# Minibinder design against a DUF433 domain-containing protein

The target is a DUF433 domain-containing protein. The site in question spans several helices, their neighbouring loops and a stretch near the C-terminus.

Target sequence: MRCWRGSLASALRCRVIHCRIVADMASVQKSMRIRRETLRAIEQLGSEEGLDFSATANQLLEEAVRMRRCPGIVFTHGPSGRRATVAGTGLDVWEIVATYHGLGRSERRLRRAYDWLTEPQLRAALAYYAQYPDEVDARLRREASLSAASLERHHPALVVRARRPPRR

Starting minibinder, 67 residues: ERYGVFDGDNGLVLEKDEDTGKWYLYIIIGDDENEYDLNELSEDDREKTIIKLKHIIRRKLEDLIYQ

Modelled complex:
């Protein structure tokens, strides 16, 4: 959206709003005061992950909101970044959803496959998926796009040794 | 279909024989290769075992890719 007003102050506000709407459709600018101790904690977390303040704060706020909406879900740091995990299980939501899809979206088969998890734990994963399908689907697509050829090009030290013929 | 990871000379490989549909697990430690016929398990136990093995392999692969 463009601003058509010509005053300098109006043009600056319009350009800022236009850039936010066009360049970052889900982001707006808000001013807030942060307690000094909280600010230091945010800065320390960002330093540990190589993120600037804005990225760190947005991550923390979004995760906090998602945990409030999705009981039983927490966020953990993994080698590929932050991920939604079913609290107390060590299992990521996307892992459970991938299994769910592979079992024909059968909740009964899912409960049999994860017979050490409680039904609320499995339901938490499926409820998170229902609420945030784009995030989970994007991770599933990334996992599905991994191939032996891609691994050979980018991570040759990890490539499975030469295939053996079927023996039996 | 093969699904596996190596860390140096040690590896864990899950393989589905495309012709028979049968599943095998290979545990490689240095020069030693041990084959396990997962089809000796019940269908239910095999399915659970394959799911767990895929998680283990994927987690190790992620650790090695992004270390």

All structures and binding effects described here were computer predictions, not measurements. Each trial applied one or two swaps to the binder, and was compared with the running best from which it was made.

## Trial 1

D17S/H55Y was predicted to bind worse than the starting design. The binder's helical H55 had rested against target E95 and hydrogen-bonded to Y114, while D17, in strand 2, had no steady contact. The variant could not be placed reliably. Position 55 was the likelier cause, though the swaps were not separated.

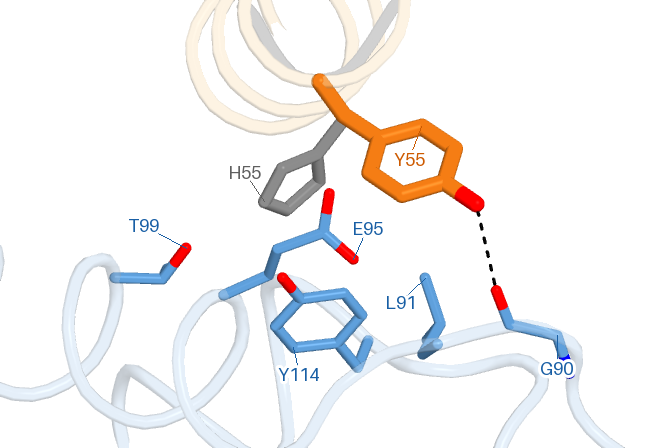
H55Y near target E95, T99 and Y114, with the old side chain gray, the new one orange and target residues blue. Only one of the repeated predictions is pictured each time, with dashes for its possible hydrogen bonds; the text goes by what most predictions agree on, which may be fewer bonds.

## Trial 2

I28P made no real difference in silico. Neither isoleucine nor proline at this strand 3 position held a steady contact with the target, which may explain why even a poor strand former was tolerated.

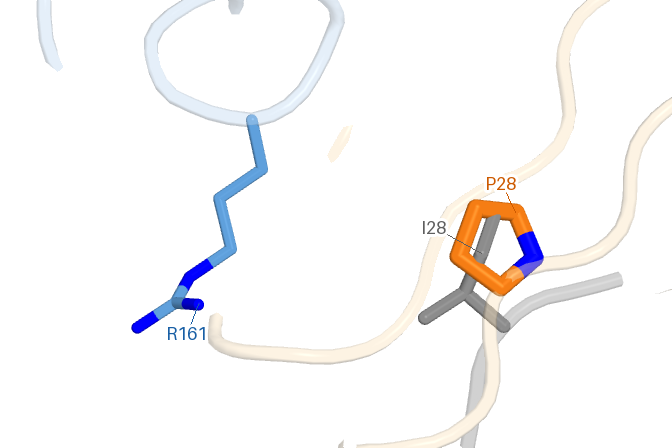
I28P beside target R161.

## Trial 3

R59Y/E62R came out far behind in the prediction. On the binder's helix, R59 had formed salt bridges with target D92 and E95, and E62 with target R83 and R139. No dependable bound model emerged. Removing one charge and reversing the other probably spoiled the match to these charged patches.

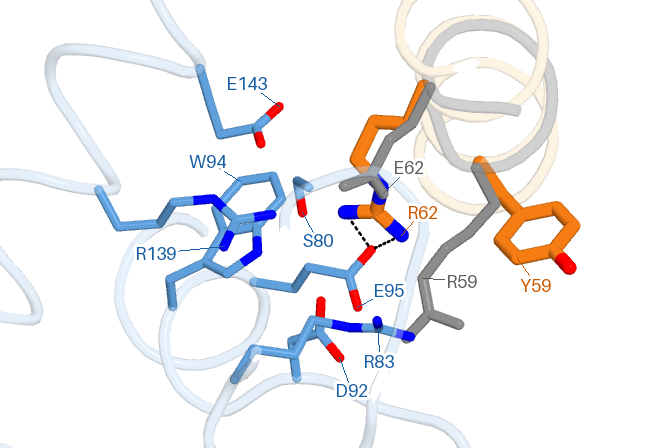
R59Y/E62R among target R83, D92, E95 and R139.

## Trial 4

F6R/I28Y was predicted to bind far better and became the running best. In strand 1, F6 had lain against target V160 and R161. R6 instead ran along L158, V159 and V160, and its backbone hydrogen-bonded to that of L158. The binder's Y28 reached target V160, and its R2 bonded to the V160 backbone. Together, the swaps seemed to seat the binder's strands against this hydrophobic stretch.

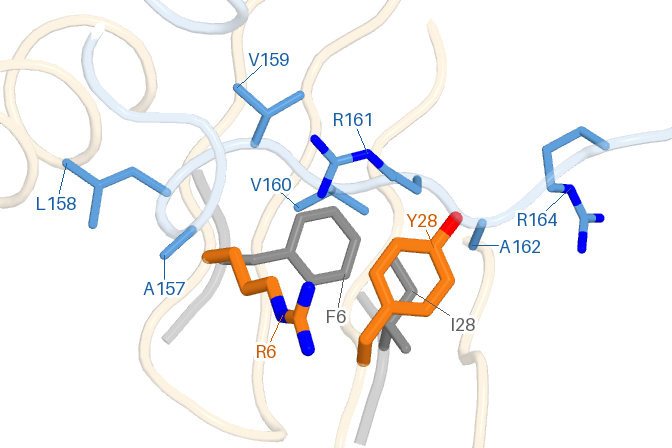
F6R/I28Y alongside target L158, V159 and V160.

## Trial 5

R6T underperformed in silico by a wide margin. Threonine kept the backbone bond to target L158 and contact with L158 and V160, but did not reach V159. The backbone bond alone was therefore apparently insufficient, and arginine's long side chain seemed to matter.

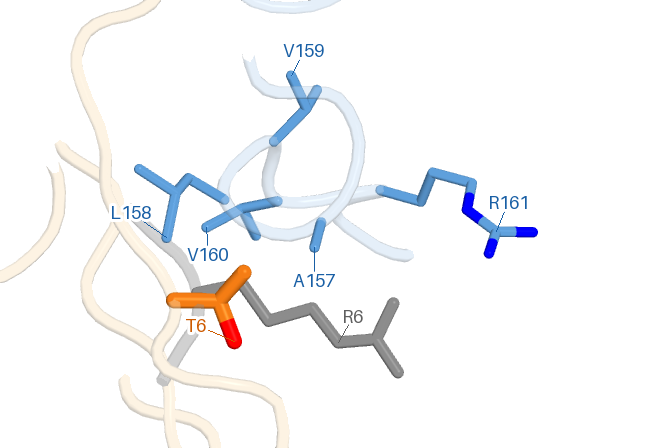
R6T next to target L158, V159 and V160.

## Trial 6

E47Q came out about level with the running best. The binder's helical E47 had formed a salt bridge with target R109, whereas glutamine only brushed L103, R109 and A113. That ion pair looked dispensable.

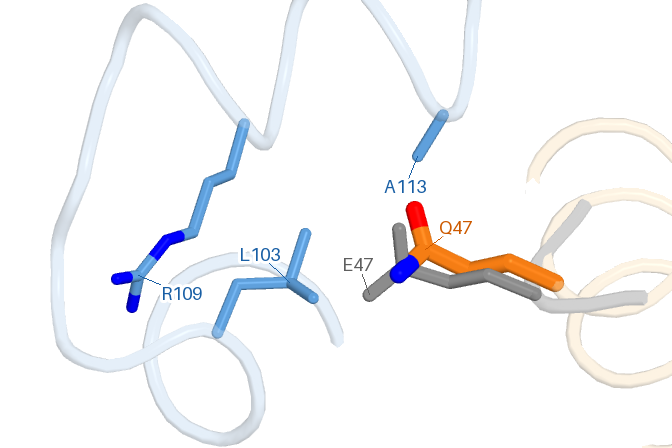
E47Q near target L103, R109 and A113.

## Trial 7

E47Q/L61V was expected neither to help nor to hurt. Q47 again lacked the bridge to target R109. Further along the helix, L61 had nestled against target L151 and L158, which the shorter valine only grazed. The looser contact carried no evident cost.

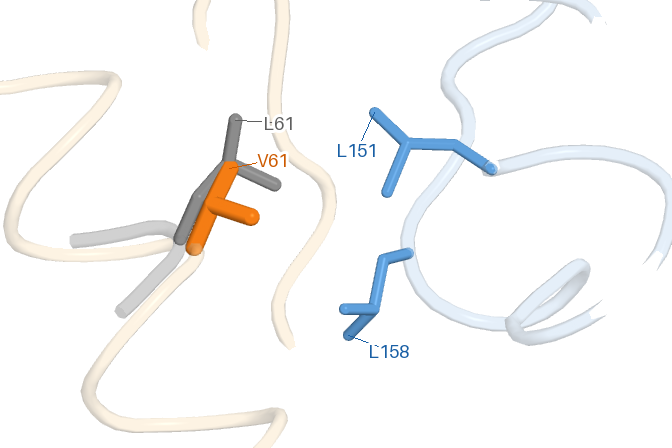
L61V facing target L151 and L158.

## Trial 8

L12V/K52R left predicted binding essentially unchanged. Either residue at position 12, in strand 2, only skimmed target V160. On the helix, arginine lay against target W116 as lysine had, so both conservative swaps preserved the existing roles.

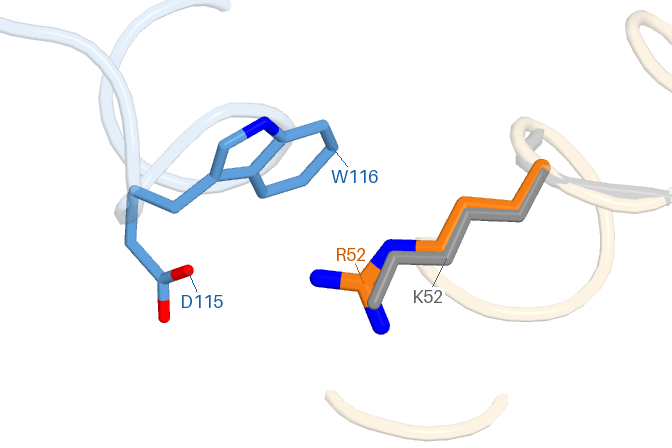
K52R beside target D115 and W116.

## Trial 9

K48E was expected to hurt. The binder's helical K48 had formed a salt bridge with target D115. Glutamate touched W116 but put a negative charge near D115, and binder E47 also lost its bridge to target R109. Trading attraction for repulsion was the probable cause.

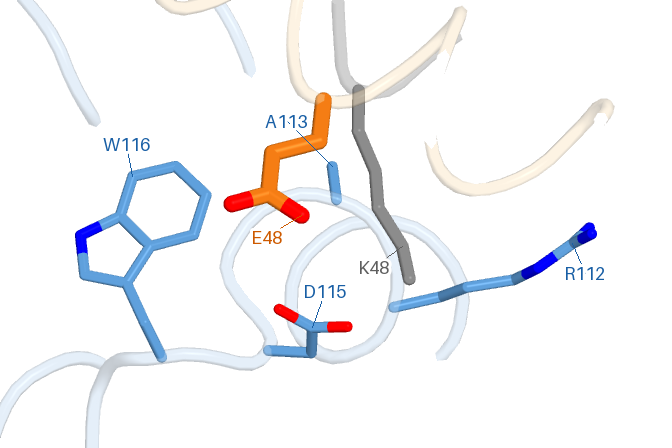
K48E near target A113, D115 and W116.

## Trial 10

Y28F/K52R performed about the same in silico. F28 kept tyrosine's contact with target V160 and also met R163, while R52 stayed against target W116. The hydroxyl of Y28 thus appeared unnecessary.

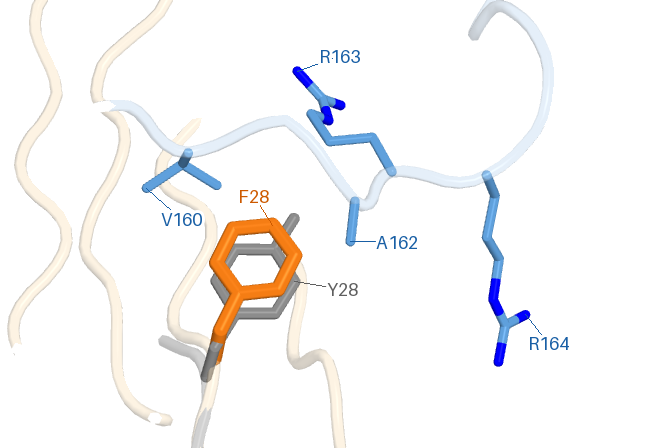
Y28F near target V160, A162 and R163.

## Trial 11

E62D/D63E came out behind in the prediction. D62 still touched target P79 and hydrogen-bonded to S80, but lost the salt bridges to R83 and R139. Position 63 only grazed target P79 in either form. Aspartate probably had the charge but not the reach needed at 62, although it was not tested alone.

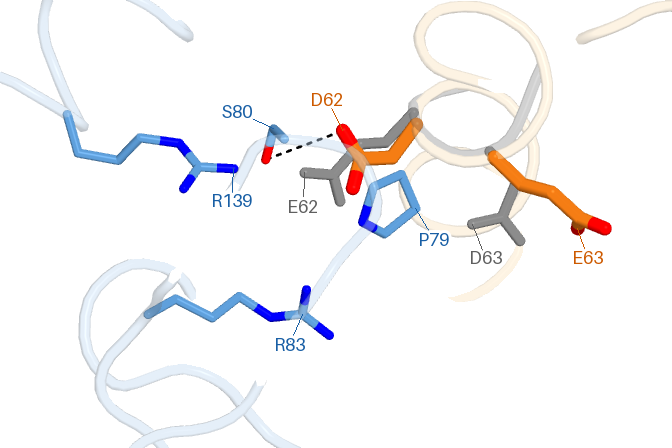
E62D/D63E around target P79, S80, R83 and R139.

## Trial 12

R6D/R58W was predicted to bind much worse. D6 formed a salt bridge with target R163 but gave up the backbone bond to L158 and the contacts along L158 to V160. Binder R2 and Y28 also let go of V160. On the helix, W58 touched target W94 and E143 as arginine had, without the salt bridge to E143. Either swap could have contributed.

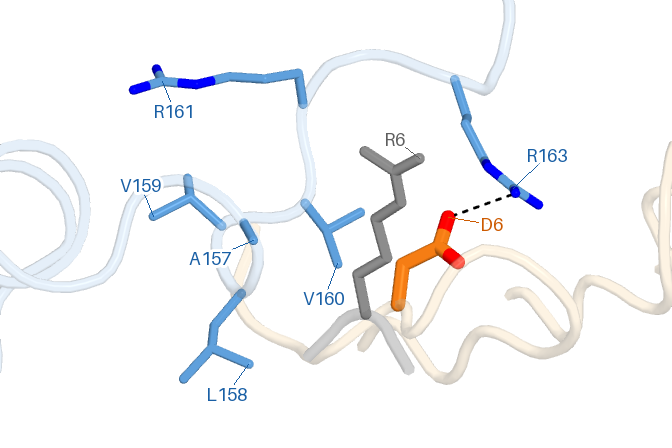
R6D near target L158, V160 and R163.

## Trial 13

Y66G came out far behind in the prediction. Near the end of the binder's helix, Y66 had covered target P79 and S80. Glycine made no lasting contact, and binder E62 lost its hydrogen bond to S80. The ring probably anchored this end, and glycine may also have loosened the helix.

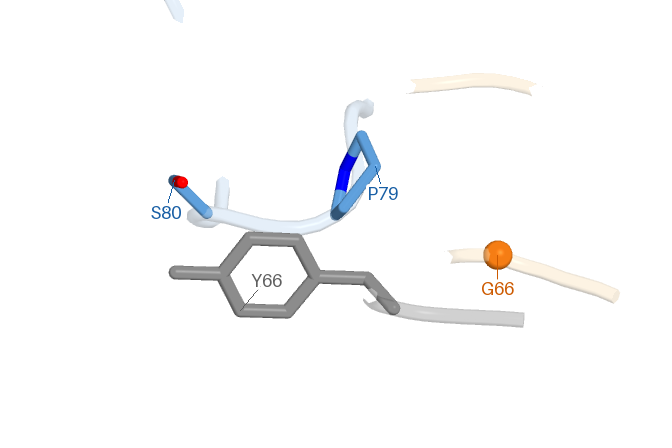
Y66G opposite target P79 and S80.

## Trial 14

G4Q/E33V outperformed the running best in silico and replaced it. In strand 1, G4 had only brushed target L158, whereas Q4 lay against V159 and hydrogen-bonded to the V160 backbone. In strand 4, position 33 exchanged a salt bridge with target R164 for nonpolar contact with P165. Binder R59 lost its bridge to target D92, but the pair plausibly compensated through a closer fit to the C-terminal stretch.

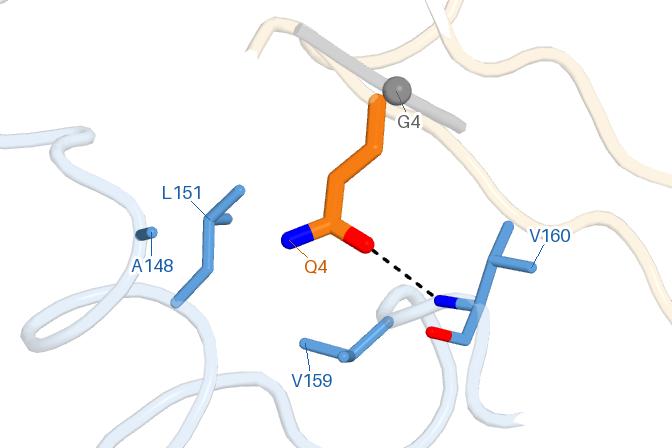
G4Q near target L151, V159 and V160.

## Trial 15

R59M/Y66D was expected to hurt badly. R59 had bonded to the backbone of target G90 and paired with E95, while methionine merely grazed R83. D66 kept only faint contact with target P79, in place of tyrosine's cover of P79 and S80. Binder H55 also lost its hydrogen bond to target Y114. The blame could not be divided between the swaps.

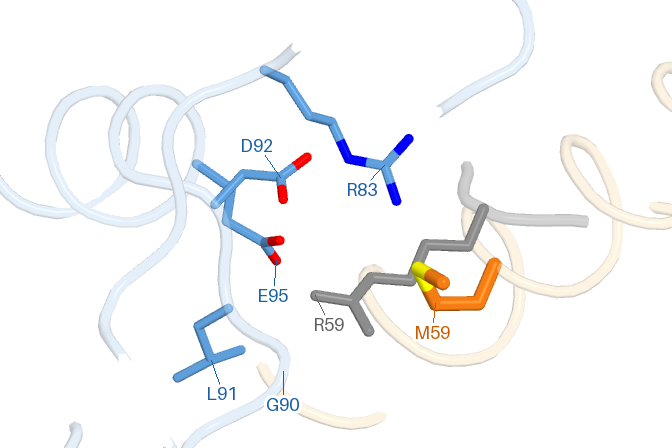
R59M among target R83, G90 and E95.

## Trial 16

R6Y/I51V underperformed in silico. Y6 retained the backbone bond to target L158 and the contacts along L158 to V160, and helical V51 touched target T99 and Y114 as isoleucine had. The swapped residues' own contacts explained little. However, binder R2 and Q4 lost their bonds to the target's V160 backbone, suggesting a shift in strand 1.

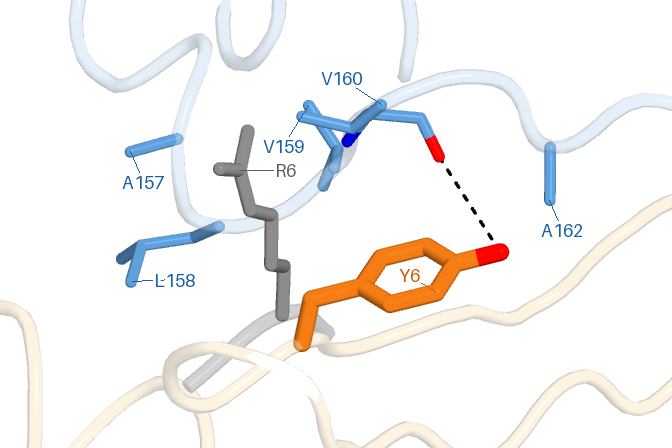
R6Y along target L158, V159 and V160.

## Trial 17

R6F/R58Y was predicted to bind far worse. F6 kept only the backbone bond to target L158, and binder R2, Q4 and V13 lost their hold on V160. Y58 met target W94 in place of arginine's contact with L146 and bond to the E143 backbone. Both swaps may have cost something, though the strand 1 losses echoed those seen with tyrosine at 6.

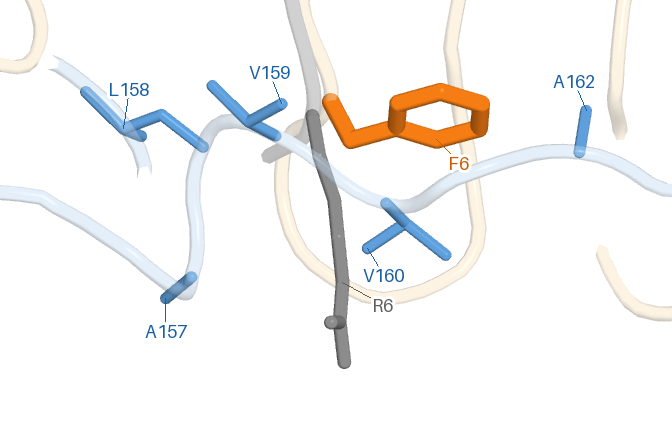
R6F along target L158, V159 and V160.

## Trial 18

R58A came out ahead in the prediction and became the running best. Alanine gave up the bond to the backbone of target E143 and the contact with L146, and sat against W94. Binder Q4 gained contact with target L151, and Y66 with R142. A small side chain may have let the helix settle more closely, which would also fit the poor showing of variants with W58 or Y58.

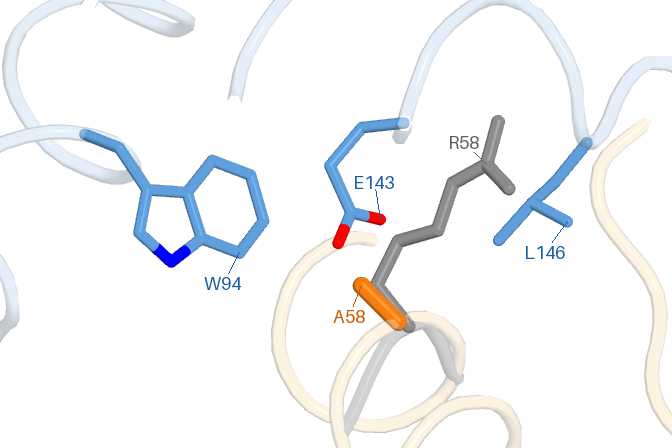
R58A near target W94, E143 and L146.

## The final design

The best design overall came from trial 18 and carried G4Q/F6R/I28Y/E33V/R58A. It was predicted to bind far better than the start, with a confidently modelled interface.

Final sequence: ERYQVRDGDNGLVLEKDEDTGKWYLYIYIGDDVNEYDLNELSEDDREKTIIKLKHIIARKLEDLIYQ

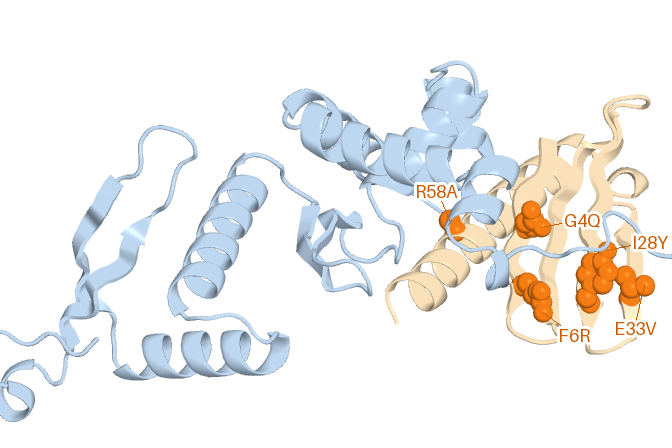
The final complex, with the target pale blue, the binder pale orange and side chains that differ from the start as orange spheres.

## What the target wants from a binder

The predictions favored a binder whose strands followed target L158 to P165 while its helix crossed the neighbouring surface. On the strands, arginine was preferred at binder position 6, lying along target L158 to V160. Threonine there did much worse, and every pair of swaps that put aspartate or an aromatic there also fell behind. Tyrosine or phenylalanine suited position 28, against target V160, and Q4 and V33 were favored as a pair.

On the binder's helix, the predictions favored a positive charge at 48 facing target D115, alanine at 58 against W94, and tyrosine at 66 over P79 and S80. Paired swaps also supported keeping H55 by target Y114, R59 by E95, and a full-length glutamate at 62 for R83 and R139. Positions 12, 47, 52 and 61 tolerated conservative swaps.

The changes to avoid, on these predictions, were placing like charges together, shortening E62, removing the Y66 ring, and probably adding a bulky ring at 58.